# Tuning a nanobody against a DRTGG domain protein

The target is a DRTGG domain-containing protein from Erysipelotrichaceae: MRADEITGAVHAVTLHTADAGWKEKEYSAAFATDLMSDALAMIQKSPESTVLITGLCNAQVLRTAEMLDVNLVIIVRGKHLSDLDLSIADEMNISLFSTDLTMYETCGILYEKGLHGI

The starting binder is a 119-residue nanobody: EVQLVESGGGVVQPGGSLRLSCAASGSIPSINVMAWYRQAPGKQRELVALILSSGIIRSADSVKGRFTISRVNAKDTVYLQMNSLRPEDTALYYCYMMTDSPYSSSEYWGQGTLVTVSS

Co-folded model of the target and the binder:
């Protein structure tokens, strides 16, 4: 599933985008968690094609994505990072989006479209 | 204010070994992630290895089989055993610790310890 299909499906707004060509990147799995240690433990195969879905909204999310080499993150419940935290994303080649949907709704929509768990 | 204090850096010949250690100067509640980063001159900082409180480890491909991360949870202490060192491993090595709470999360950085691998 392409990044622009994923973000479109959950009506996400852009917080930060990776390099040019981010829209065409393909993703094969998603993982949803509010605990970044769980993301670090569970996302082991193909992190570059795994979407991280979280209600956590701080620089820790960006650090965790960097540690994993995850490049697409969706923040749920309409939350936004501060400008200071977003400046950290400039150095990480991470596409970061926000949706007004809850985590369960976000996961449900993407799962029905064929983006399954890790 | 809690600070991370690294030690064990130095100058070593190629093929040599060093052990880095890092401890918090006080108690940090709920540390879940301990890690080592490195930064070579003119390069971006990169993750070397991390270890979770559960004992799960992730390491950079460039150091797998040569570097071993370990931790002592009761002492908020992390180690990096570096074997078969190469000139490419020359860098400033930073200790890193991160709490994992849905209400409050903090990351802590050390000042770095220099590792130089040269003949």
């Amino acid at each position: 599933m392409r990044a622009d299909e994923i973000t479109g499906a959950v009506h996400a707004v852009t917080l930060h985008t990776a390099d040019a060509g981010w829209k065409e990147k393909e993703y094969s799995a998603a993982f949803a968690t509010d605990l970044m240690s769980d993301a670090l433990a569970m996302i082991q195969k193909s992190p570059e094609s795994t979407v991280l879905i979280t209600g956590l909204c701080n620089a820790q999310v960006l650090r965790t994505a960097e540690m994993l080499d995850v490049n697409l993150v969706i923040i749920v419940r309409g939350k936004h990072l501060s400008d200071l935290d977003l400046s950290i994303a400039d150095e990480m080649n991470i596409s970061l989006f926000s949706t007004d949907l809850t985590m369960y709704e976000t996961c449900g929509i993407l799962y029905e479209k064929g983006l399954h768990g890790i | 204010e809690v600070q991370l204090v690294e030690s064990g850096g130095g100058v070593v010949q190629p093929g040599g070994s060093l052990r880095l250690s890092c401890a918090a100067s006080g108690s940090i509640p709920s540390i879940n992630v301990m890690a080592w980063y490195r930064q070579a001159p003119g390069k971006q900082r990169e993750l070397v290895a991390l270890i979770l409180s559960s004992g799960i480890i992730r390491s950079a491909d460039s150091v797998k089989g040569r570097f071993t991360i370990s931790r002592v949870n009761a002492k908020d202490t992390v180690y990096l055993q570096m074997n078969s060192l190469r000139p490419e491993d020359t860098a400033l090595y930073y200790c890193y610790m991160m709490t994992d709470s849905p209400y409050s999360s903090s990351e802590y950085w050390g000042q770095g310890t220099l590792v130089t691998v040269s003949s």

The site is a largely helical surface, where the target's hydrophobic L40, A41, M67 and L68 lie alongside polar S37 and Q60 and charged R63 and E66. The nanobody meets it with all three CDR loops and part of its framework. Numbering is sequential along each chain, with no antibody scheme applied.

All structures and outcomes here come from computer prediction, not from an assay. Each trial mutates the working design, meaning the best binder so far.

## Trial 1: position 99

We begin in CDR3 with T to P at position 99, where threonine only grazes target Q60. Our model suggests that this enhances recognition of the target, and it becomes the working design.

Proline also just grazes Q60, but binder S105 now rests against target N58, and binder W109 against target R63. The ring may steady the loop in a useful shape.

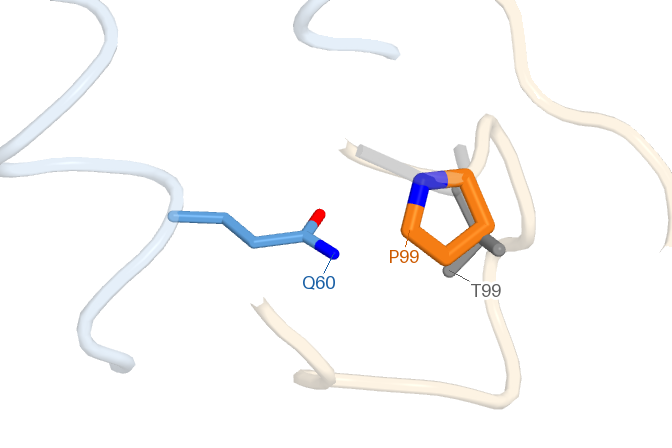
T to P at position 99 beside target Q60, with the old side chain gray, the new one orange and target residues blue. These views use one predicted model apiece and draw its polar contacts as dashes; the text follows the consensus of the predictions, so the two can differ.

## Trial 2: positions 52, 56, 58 and 105

The mutations are L to M at 52, I to A at 56, R to I at 58 and S to L at 105. The old residues touch target L40 and A41, A41, L68, and N58, respectively. Predicted binding is greatly reduced, and the set is dropped.

The model cannot place this variant reliably. Disturbing much of CDR2's packing is a plausible cause, but no single mutation can be blamed.

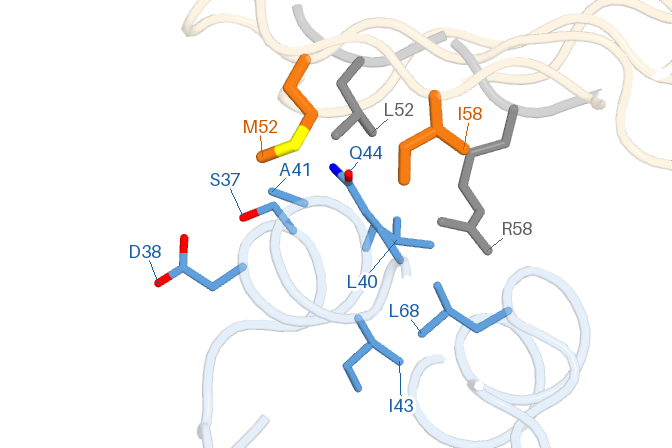
L to M at 52 and R to I at 58, with target residues including L40, A41 and L68.

## Trial 3: position 52

Next is L to F at position 52, where the CDR2 leucine sits against target L40 and A41. The modelled complex shows severely impaired binding, so leucine stays.

Phenylalanine keeps L40 but loses A41, as does binder I56. A new contact between binder P102 and target L35 does not compensate. The rigid ring probably holds CDR2 away from the helix.

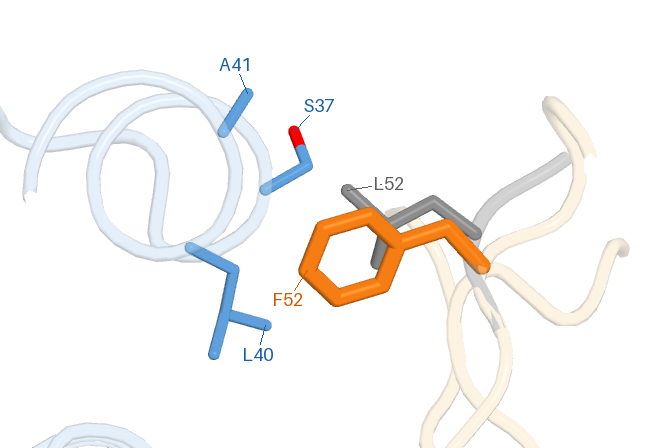
L to F at position 52, with target S37, L40 and A41.

## Trial 4: position 56

I to L at position 56 changes a CDR2 residue lying against target A41. Predicted affinity roughly matches that of the working design, which keeps isoleucine.

Leucine makes the same contact. The two are equal in size and similarly hydrophobic, and their different branching seems to matter little here.

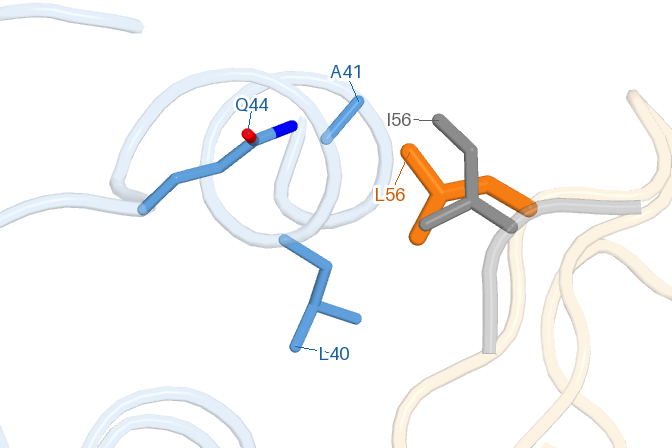
I to L at position 56, with target L40, A41 and Q44.

## Trial 5: position 58

R to W at position 58 replaces a CDR2 arginine that leans on target L68. By prediction this is probably a worse binder, and it is set aside.

Tryptophan finds no lasting contact, although binder P102 reaches target L35. A long, flexible arginine can presumably follow this surface where a broad ring cannot.

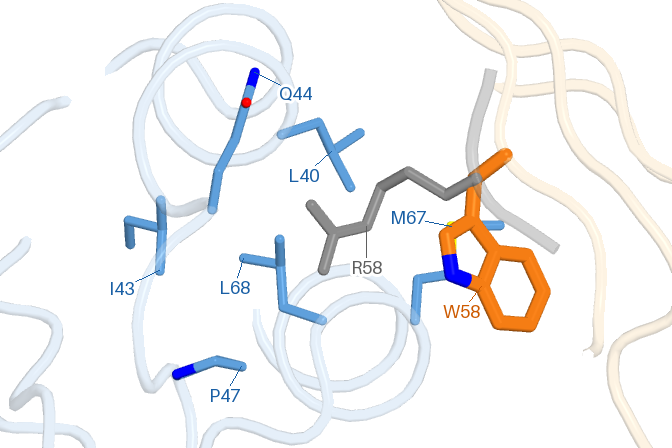
R to W at position 58, with target residues including L40, Q44 and L68.

## Trial 6: position 99

P to A at position 99 removes the proline that brushes target Q60. Predicted binding goes down, so proline remains.

Alanine has no stable contact, and binder S104 loses its backbone hydrogen bond to Q60, though binder D100 gains a bond to the backbone of target S37. With both alanine and threonine trailing proline, backbone restraint looks like the useful property.

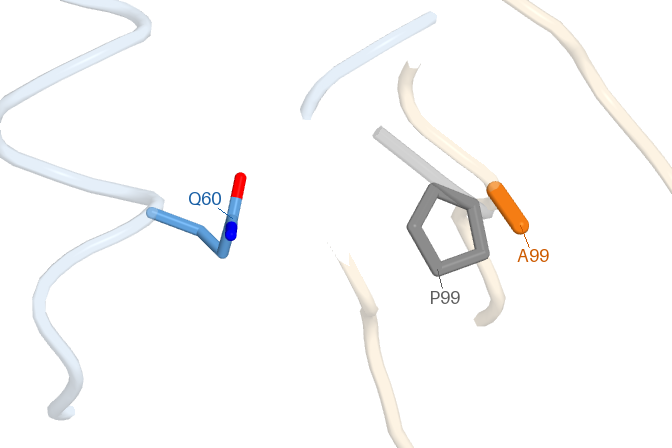
P to A at position 99, beside target Q60.

## Trial 7: position 106

S to G at position 106 strips the side chain from a CDR3 residue in faint contact with target Q60. Our model suggests that recognition improves, and glycine joins the working design.

The backbone at 106 now hydrogen-bonds to Q60. Glycine's small size and freedom to bend likely let the main chain come close enough.

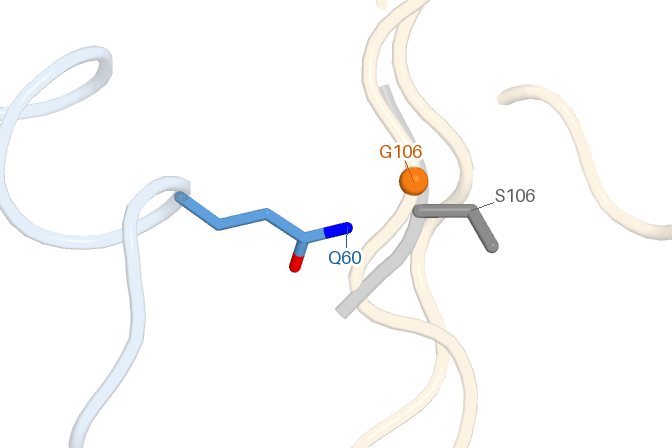
S to G at position 106, beside target Q60.

## Trial 8: position 32

In CDR1, N to Y at position 32 enlarges a residue resting on target S37. Computed binding is reduced, and asparagine is kept.

Tyrosine reaches both S37 and L40 on the target, but binder E107 stops packing against target R63. The ring may shift the whole nanobody, trading a local gain for a distant loss.

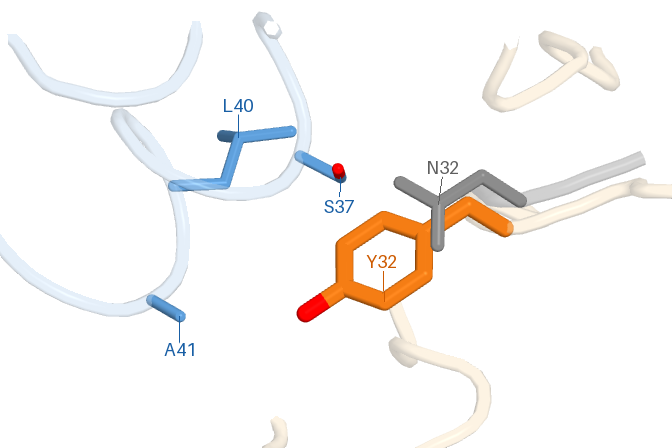
N to Y at position 32, with target S37, L40 and A41.

## Trial 9: positions 50, 52, 96 and 105

This trial combines L to T at 50, L to F at 52, Y to R at 96 and S to G at 105. On the target, the old residues touch M67, then L40 and A41, then R63 and M67, and, lightly, N58 and Q60. The complex is predicted to bind far less well, and nothing is carried forward.

No dependable binding arrangement emerges. Phenylalanine at 52 was already costly alone. Thinning the hydrophobic cover on M67 and bringing a positive charge near R63 could add to the damage.

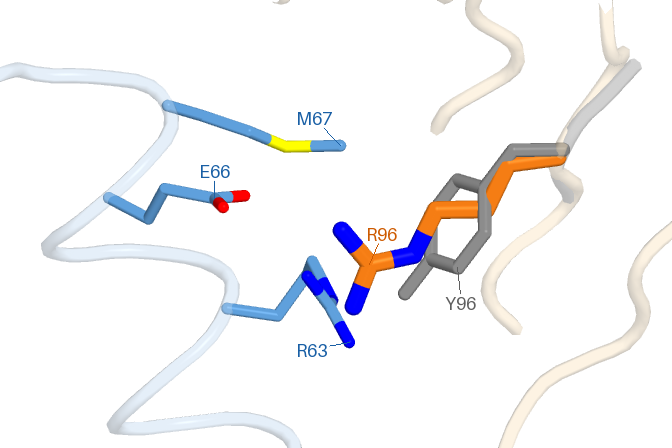
Y to R at position 96, laid onto the earlier design's pose, with target R63, E66 and M67.

## Trial 10: position 96

Y to W at position 96 swaps the aromatic ring lying across target R63 and M67. Predicted affinity decreases relative to the working design, so tyrosine stays.

Tryptophan keeps both contacts, but its surroundings shift. Binder V33 leaves target M67 for S37 and L40, binder N32 hydrogen-bonds to target S37, and binder E107 loses its packing on R63. The larger ring seems to push the interface into a less favorable fit.

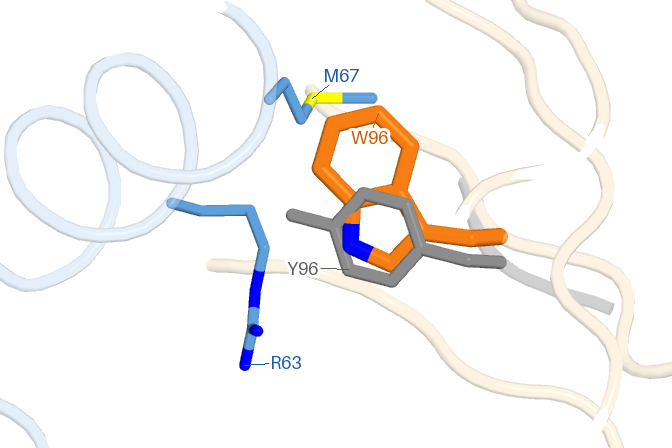
Y to W at position 96, with target R63 and M67.

## Trial 11: position 52

L to W at position 52 returns to the leucine on target L40 and A41. The prediction is that this is probably a much worse binder, and it is discarded.

As with phenylalanine, only the L40 contact survives, and binder I56 leaves A41. Binder E107 also stops packing on target R63. Both results suggest too little room for an aromatic ring.

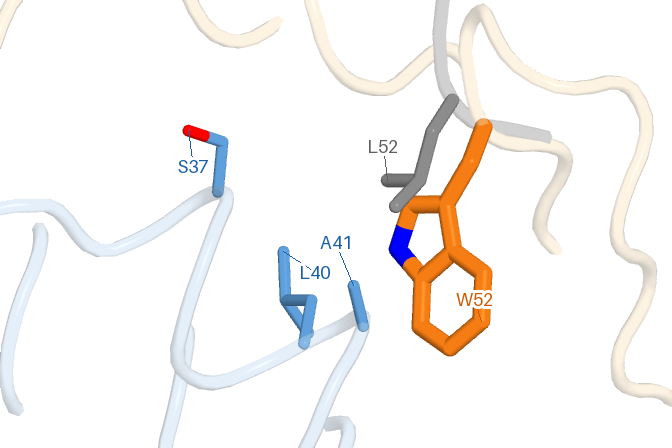
L to W at position 52, with target S37, L40 and A41.

## Trial 12: positions 29, 99, 105 and 106

Here we have P to S at 29, P to T at 99, S to N at 105 and G to A at 106. Binder P29 has no regular target contact and S105 skims target N58 and Q60, while P99 and G106 both make backbone hydrogen bonds to Q60. Predicted binding falls sharply, and the working design stands.

T99 keeps its bond, but A106 and binder S104 lose theirs to Q60. Neither S29 nor N105 holds a contact. Giving up both the proline at 99 and the glycine at 106 is a likely cause, though the effects cannot be separated.

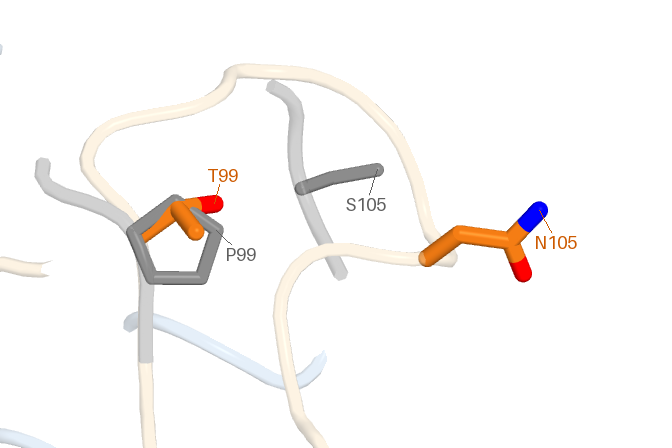
S to N at 105 and P to T at 99, with the old binder laid onto the new pose and no target residue close enough to draw.

## Trial 13: position 105

S to Q at position 105 lengthens the CDR3 residue that skims target N58 and Q60. Our model suggests that recognition is essentially unaffected, so serine stays.

Glutamine touches the same residues just as lightly, so its extra reach apparently finds little to grip.

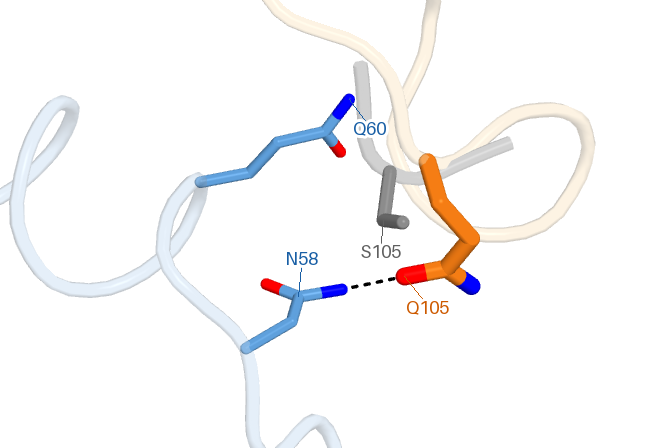
S to Q at position 105, with target N58 and Q60.

## Trial 14: position 105

S to R at position 105 puts a charge at the same lightly touching spot beside target N58 and Q60. Modelled binding is about the same, and serine is again retained.

Arginine hydrogen-bonds to the backbone of target C57, and binder V33 picks up target L40. The new bond may only repay the cost of ordering a flexible side chain.

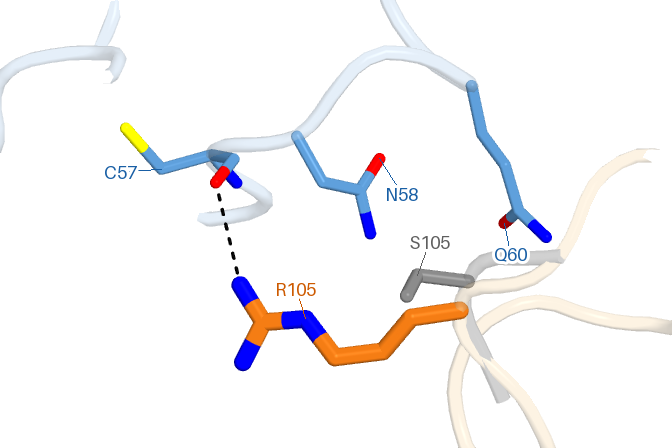
S to R at position 105, with target C57, N58 and Q60.

## Trial 15: position 100

D to E at position 100 extends a CDR3 acid that hydrogen-bonds to target S37. The complex shows improved predicted binding, and glutamate enters the working design.

Glutamate bonds to S37 too, so the contacts do not explain the gain. The extra carbon might allow a more relaxed geometry.

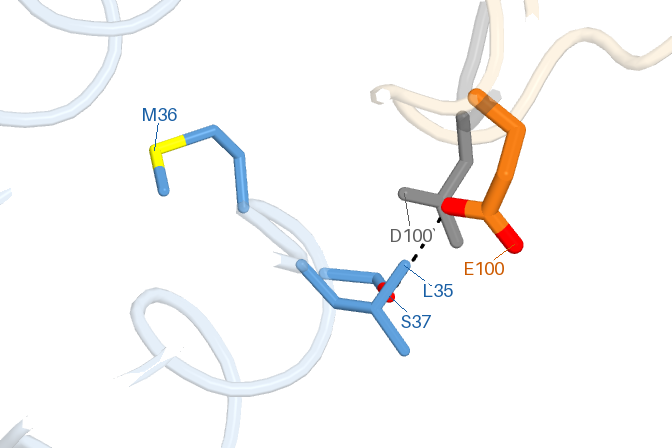
D to E at position 100, with target L35, M36 and S37.

## Trial 16: position 99

P to Y at position 99 replaces the proline whose backbone bonds to target Q60. Predicted affinity drops far below that of the working design, which keeps proline.

Tyrosine makes no consistent contact. Binder S104 loses its bond to Q60, S101 its bond to the backbone of target M36, and N32 its contact with target S37. Binder E100 gains contacts with M36, and V33 with target L40, but these fall short. Again, the loop appears to rely on proline for its shape.

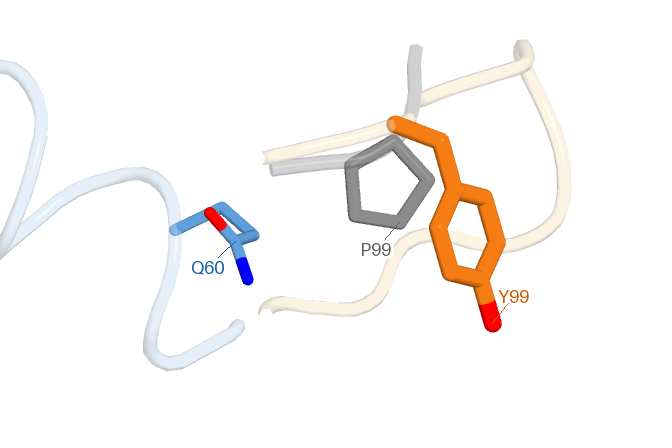
P to Y at position 99, beside target Q60.

## Trial 17: positions 29, 32, 34 and 104

CDR1 takes P to F at 29, N to S at 32 and M to R at 34, while CDR3 takes S to N at 104. Binder P29 and M34 have no steady partner, N32 rests on target S37, and the S104 backbone bonds to target Q60. By prediction this is probably a better binder, and all the mutations are kept.

F29 and R34 have no steady partner either, while S32 and N104 only graze S37 and Q60. Elsewhere, binder E100 gains hydrogen bonds to the backbone of target M36 and S37, binder S101 gives up its bond to M36, and binder V33 meets target L40. The benefit may come from the loops resettling, and no one mutation can take the credit.

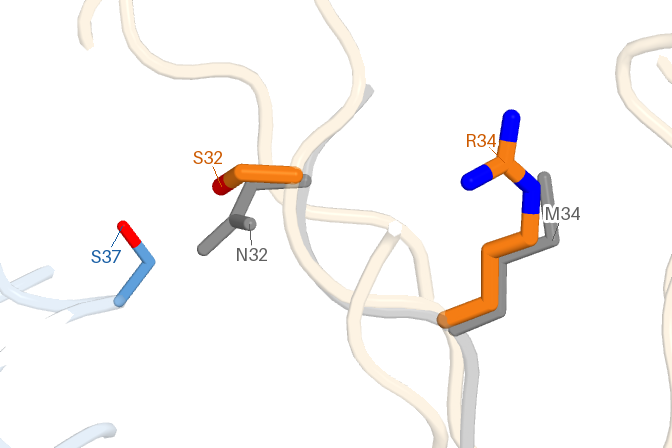
N to S at 32 and M to R at 34, with target S37.

## The final design

The best design comes from trial 17 and carries F29, S32, R34, P99, E100, N104 and G106. It is predicted to bind far better than the start, with a confidently modelled interface.

Its sequence is: EVQLVESGGGVVQPGGSLRLSCAASGSIFSISVRAWYRQAPGKQRELVALILSSGIIRSADSVKGRFTISRVNAKDTVYLQMNSLRPEDTALYYCYMMPESPYNSGEYWGQGTLVTVSS

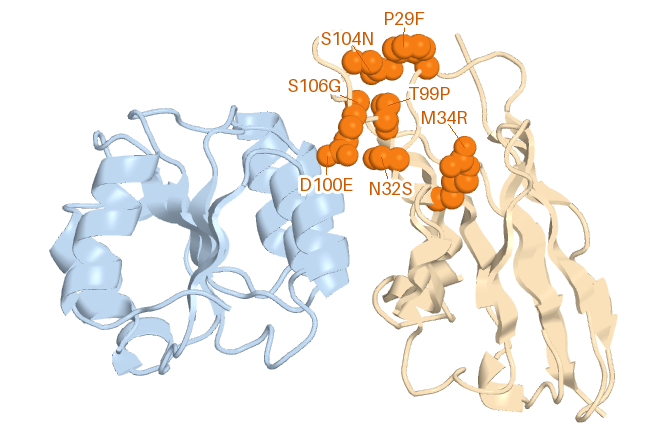
The final complex, with the target pale blue, the binder pale orange and side chains that differ from the start as orange spheres.

## What this target wants

The predictions favor moderately sized hydrophobic side chains over the target's helices. Binder L52 covers target L40 and A41, with isoleucine or leucine at 56 also on A41. Binder V33, L47, L50 and Y96 gather around target M67.

Among the polar contacts, binder E107 forms a salt bridge with target R63, which binder Y96 and W109 also lie against, and binder Y37 hydrogen-bonds to target E66. Binder R58 ends up bonding to target Q44 and the backbone of L40 and I43. Glutamate is preferred to aspartate at 100, facing target M36 and S37.

Target Q60 seems to call for the right CDR3 shape, since it bonds to the binder's backbone at 99, 105 and 106. The predictions favor proline at 99 and glycine at 106, while 105 accepts serine, glutamine or arginine.

They argue against replacing that proline, and against added aromatic bulk: phenylalanine or tryptophan at 52, tryptophan at 58 or 96, and tyrosine at 32.